The target is an ImmA/IrrE family metallo-endopeptidase.

Target sequence: MLKQFYMNGDLWRVHFVSPNDNVLIDRTGQRTLAVSDYSTMTISIANNLQGELLNRVFIHELGHCVMFSYGLLPELHRMVKKRYWVDAEEWCCNILADYGQFVIRTTRDILGNQFTYVSPVGMERMTA

Starting minibinder sequence: MTAIEQLQLWIDDEGDSRRAWKRAILATALGMVVQGYRDLGGSEEDLEALAAAFVDFIEEILSQ

Every structure and effect described here is a computational prediction, with no laboratory measurement behind it.

## Variant 1: R18A

The replacement R18A, in the binder's second helix, is predicted to impair binding. Arg18 lies against the target's Tyr84 and forms a salt bridge with its Asp87. Alanine, short and uncharged, keeps neither contact, and binder Tyr37 also loses touch with target Phe115. The starting design remains the parent sequence.

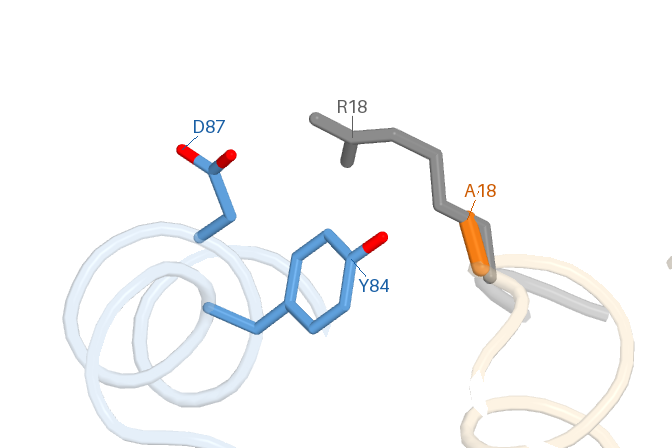
R18A beside Tyr84 and Asp87, with the old side chain gray, the new one orange and the target's residues blue. Throughout, dashed lines are the polar contacts of just the one model drawn; the text counts only contacts that most of the models share.

## Variant 2: D16Q, R18L, I25N, F57R

With D16Q, R18L, I25N and F57R together, the modelled interface deteriorates sharply, and the binder cannot be placed reliably. The parent's Asp16 and Arg18 pair with target Arg83 and Asp87, while its Ile25 and Phe57 cover hydrophobic patches. Removing both charges and making both nonpolar side chains polar may all contribute, but the effects cannot be separated.

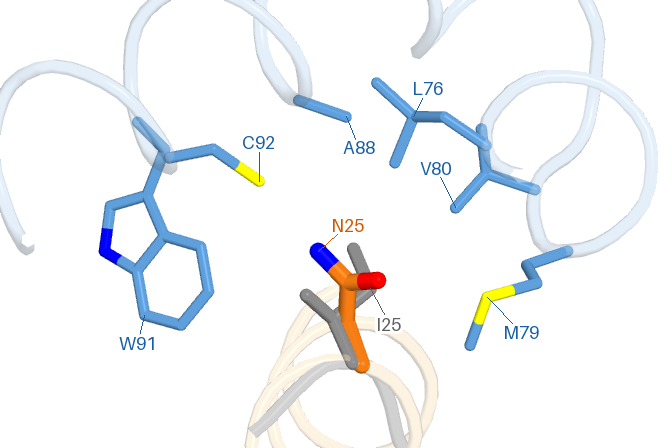
I25N, laid onto the parent's pose, among target Leu76, Met79, Trp91 and Cys92.

## Variant 3: I25L, Y37D, L50F, F54H

The variant carrying I25L, Y37D, L50F and F54H is expected to be a far weaker binder. No dependable arrangement of the complex emerges. In the parent, Tyr37 rests on target Thr107, Leu111 and Phe115 and hydrogen-bonds to the Thr116 backbone. A short, charged aspartate seems a poor substitute, although any of the other replacements could share the blame.

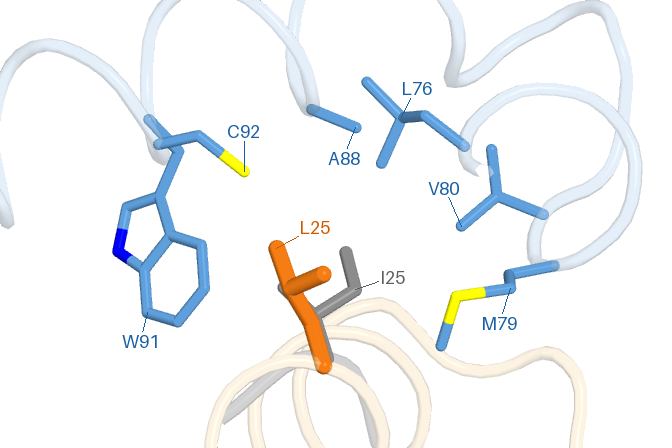
I25L, superimposed on the parent's pose, near target Leu76, Met79, Trp91 and Cys92.

## Variant 4: I61F

I61F, in the binder's third helix, is predicted to impair binding severely. Ile61 sits against target Tyr99, whereas the variant has no well-defined position on the target. Both side chains are hydrophobic, so the ring's size or shape is the likelier difficulty.

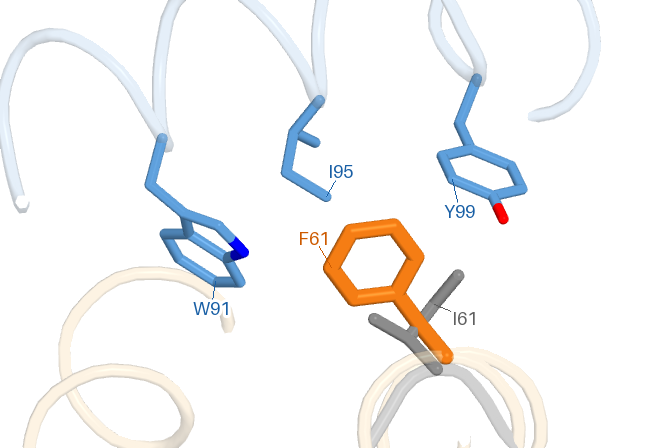
I61F with target Trp91, Ile95 and Tyr99.

## Variant 5: D46K

The modelled interface improves with D46K. Asp46, in the binder's third helix, only grazes target Ile110, Leu111 and Gln114. Lysine lies against Leu111 and hydrogen-bonds to its backbone, probably because it combines a long hydrocarbon stem with a donor group that aspartate lacks. D46K enters the parent sequence.

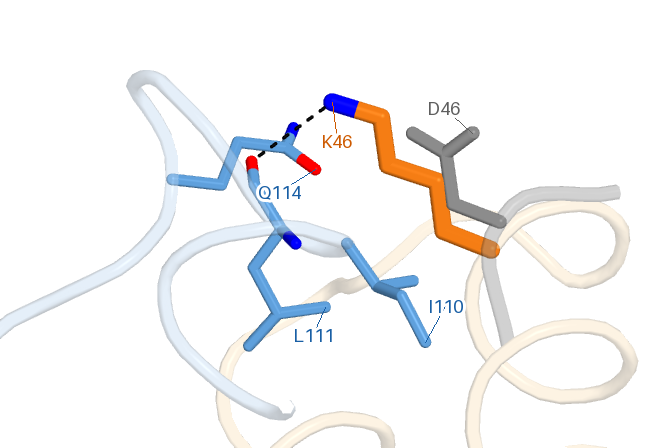
D46K beside target Ile110, Leu111 and Gln114.

## Variant 6: W21L

The W21L variant is predicted to bind far worse. From the binder's second helix, Trp21 spans target Val80, Tyr84, Ala88 and Trp91. Leucine presumably cannot cover as much surface as the broad indole ring, and the binder's placement becomes uncertain.

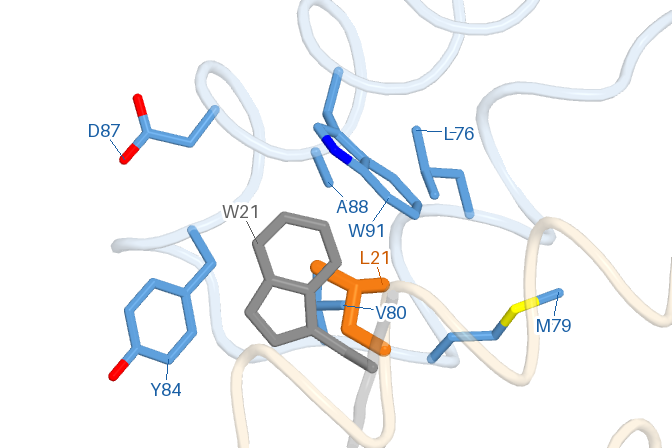
W21L facing target Val80, Tyr84, Ala88 and Trp91.

## Variant 7: A24Q, Q35D, L50I, I61L

Combining A24Q, Q35D, L50I and I61L is predicted to impair binding greatly, leaving no trustworthy pose. The parent's Ala24 and Gln35 make little or no contact, but its Leu50 meets target Thr107 and Ile110, and its Ile61 meets Tyr99. Altered branching at these two packing positions is a plausible cause, though neither replacement is tested alone.

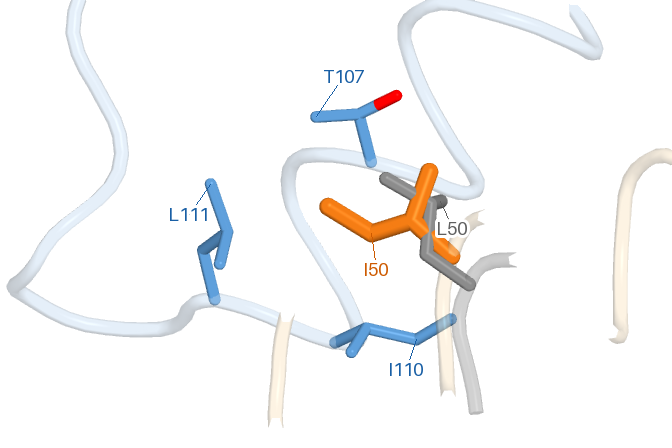
L50I near target Thr107, Ile110 and Leu111.

## Variant 8: F57D

With F57D, the modelled interface deteriorates drastically. Phe57, in the binder's third helix, nestles against target Tyr99, Phe102 and Val103. Aspartate would remove the ring and bring a charge to a largely nonpolar patch, which may explain why no reliable complex is obtained.

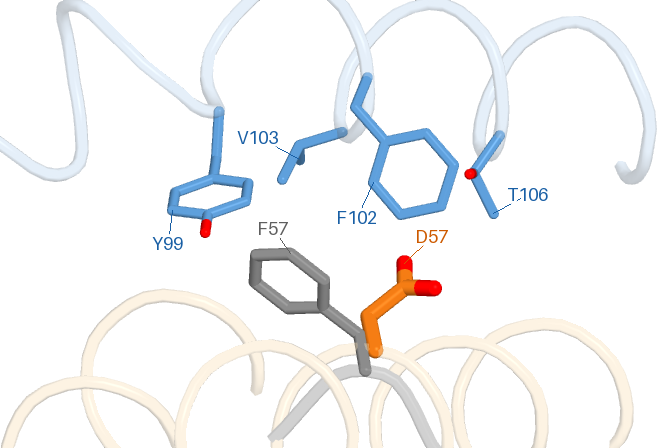
F57D opposite target Tyr99, Phe102, Val103 and Thr106.

## Variant 9: L50M

L50M is expected to give a much weaker binder. Leu50 fits against target Thr107 and Ile110, while the methionine variant cannot be positioned with confidence. The site may prefer leucine's shape to a flexible, unbranched chain, but the contacts do not explain so large an effect.

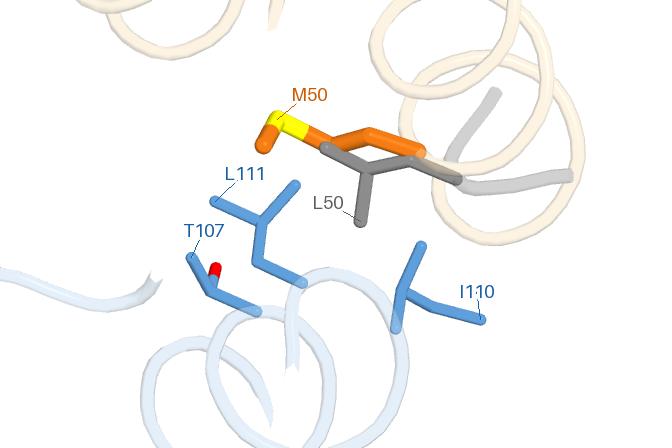
L50M alongside target Thr107, Ile110 and Leu111.

## Variant 10: G42V

G42V, in the loop between the binder's second and third helices, is predicted to improve binding greatly. Glycine makes no lasting contact, whereas valine reaches target Leu111 and Gln114. Nearby, the backbone of binder Ser43 gains a hydrogen bond to Gln114, and binder Lys46 now touches Gln114 and hydrogen-bonds to target Asn113. Valine probably both adds packing surface and steadies the loop. G42V joins D46K in the parent sequence.

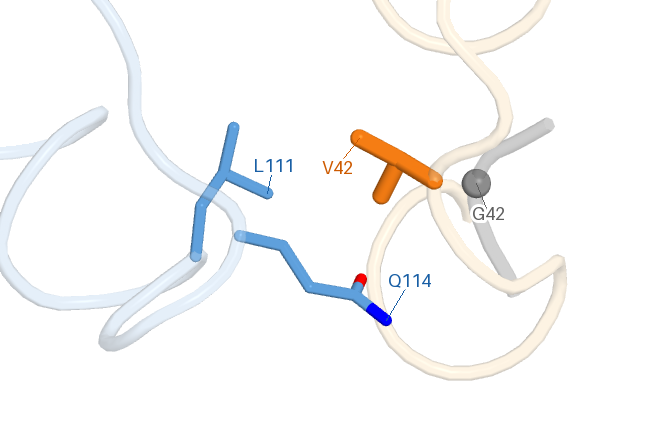
G42V next to target Leu111 and Gln114.

## Variant 11: Q35E

The modelled interface is essentially unchanged by Q35E. Gln35, in the binder's second helix, merely brushes target Arg125, and glutamate forms no steady contact despite its complementary charge. Binder Ile25 loses its contact with target Cys92 at no evident cost. The replacement is not kept.

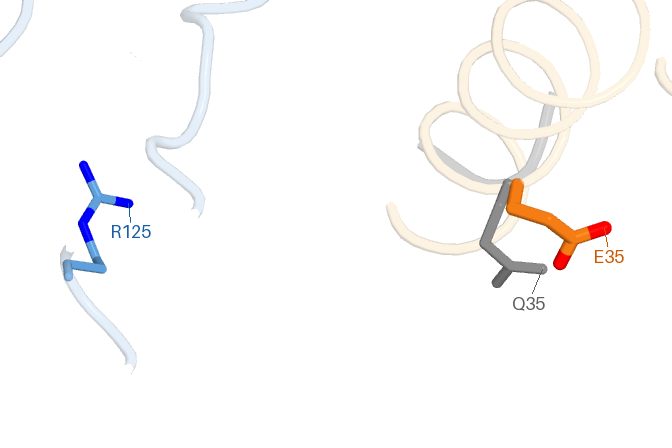
Q35E with target Arg125.

## Variant 12: A24R, M32R, V33I, S43D

The variant with A24R, M32R, V33I and S43D is predicted to bind better. Where Ala24 hardly reaches target Met79, arginine lies along it and hydrogen-bonds to its backbone. Arg32 trades methionine's packing against target Met126 for a salt bridge with target Glu75. Ile33 just reaches target Val103, and Asp43 adds a hydrogen bond to target Gln114 while keeping the backbone one.

The polar gains appear to outweigh the packing lost between binder Trp21 and target Trp91, and between binder Lys46 and Gln114. No single replacement can be credited, and all four pass into the parent sequence.

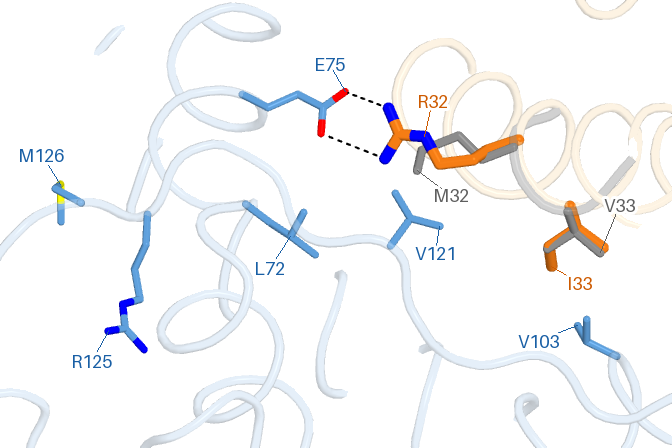
M32R and V33I near target Glu75, Val103 and Met126.

## Variant 13: I25P, D39N, V42I, K46S

The modelled interface deteriorates greatly with I25P, D39N, V42I and K46S. Pro25 still touches target Leu76 and Met79 but exchanges Trp91 for Val80, and may distort the second helix. Ser46 gives up lysine's hydrogen bonds, while Ile42 still meets target Gln114 and Asn39 only skims target Val121.

Elsewhere, binder Arg18 and Leu26 lose their partners, and gains such as a salt bridge from binder Asp16 to target Arg83 do not compensate. Proline and serine are the likeliest causes, though neither is isolated.

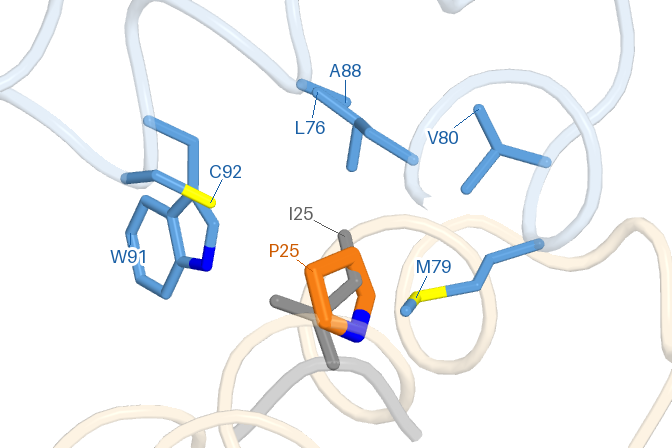
I25P among target Leu76, Met79, Val80 and Trp91.

## Variant 14: F57V

The F57V variant is predicted to bind about as well as its parent. Valine keeps target Phe102 but loses Tyr99 and Val103, while binder Ile61 picks up target Ile95. Set beside F57D, this suggests that nonpolar character matters more here than a ring, although the present parent may also be more forgiving. Phe57 is retained.

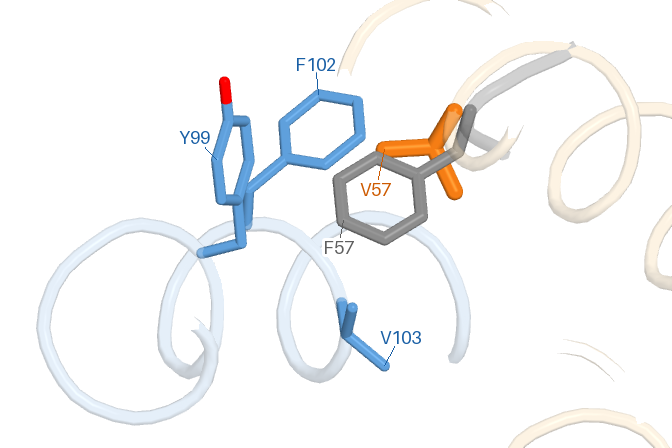
F57V facing target Tyr99, Phe102 and Val103.

## Variant 15: G41N

G41N has no appreciable effect on predicted binding. Glycine and asparagine alike make only glancing contact with target Gln114, so this loop position appears peripheral. The parent sequence keeps Gly41.

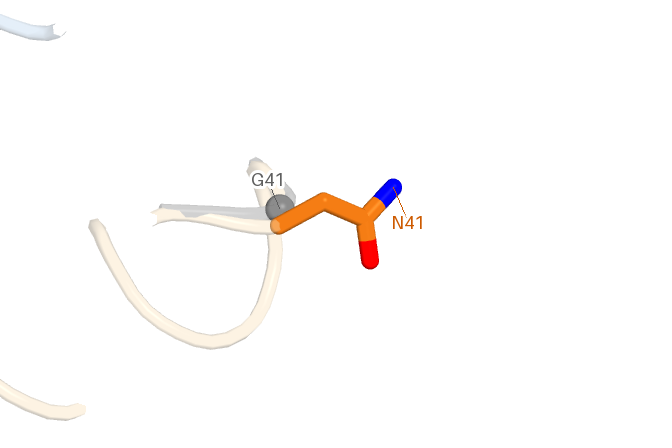
G41N, with no target residue close enough to be drawn.

## Variant 16: R18P

With R18P, the modelled interface holds about level. Proline loses the salt bridge to target Asp87 but, unlike alanine, stays against Tyr84. Packing may therefore matter more than charge here, though R18A is made in a different parent. Arg18 stays.

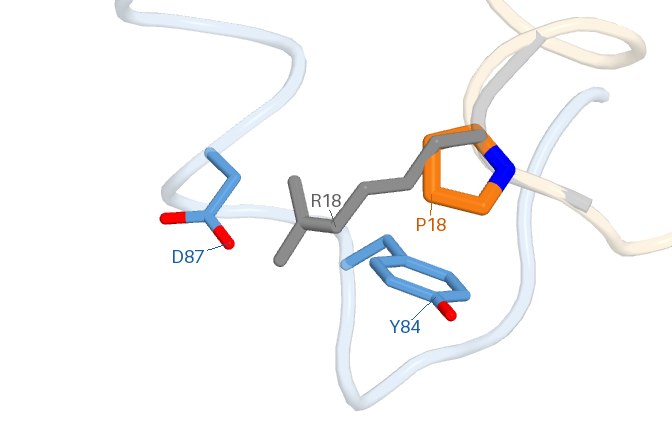
R18P beside target Tyr84 and Asp87.

## What the predictions favor

The best design is variant 12, which carries A24R, M32R, V33I, G42V, S43D and D46K. Its interface is modelled with confidence, and it is predicted to bind far better than the starting design.

Final sequence: MTAIEQLQLWIDDEGDSRRAWKRRILATALGRIVQGYRDLGVDEEKLEALAAAFVDFIEEILSQ

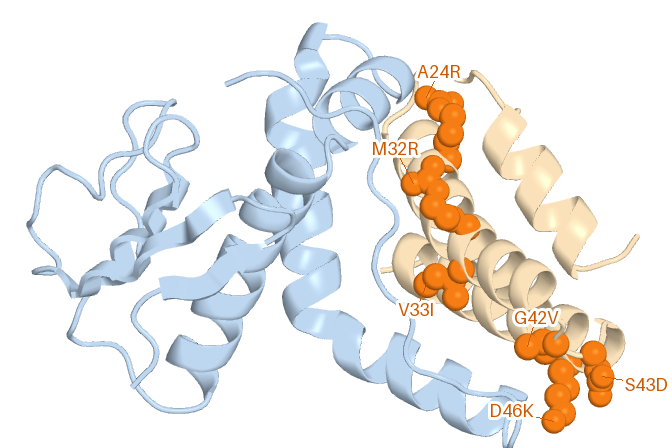
The final complex, with the target pale blue, the binder pale orange and side chains that differ from the start as orange spheres.

The predictions favor a closely fitted hydrophobic face across two binder helices. Trp21 and Ile25 cover the target's surface around Met79, Tyr84 and Trp91. Tyr37 and Leu50 meet the region around target Thr107, and Phe54, Phe57 and Ile61 cover the target's Tyr99 to Val103.

Around this face, they favor valine at binder position 42, a long hydrogen-bond donor at 46, and a residue at 18 that reaches target Tyr84. Arginines at 24 and 32, with Ile33 and Asp43, are supported only as a group. Positions 35 and 41 tolerate the polar replacements tried.

The changes to avoid, by these predictions, are shrinking Trp21, trimming Arg18 to alanine, placing a charge at 57 and, less certainly, putting proline at 25. Shape appears to count as well as hydrophobicity, since even L50M and I61F carry a large predicted cost.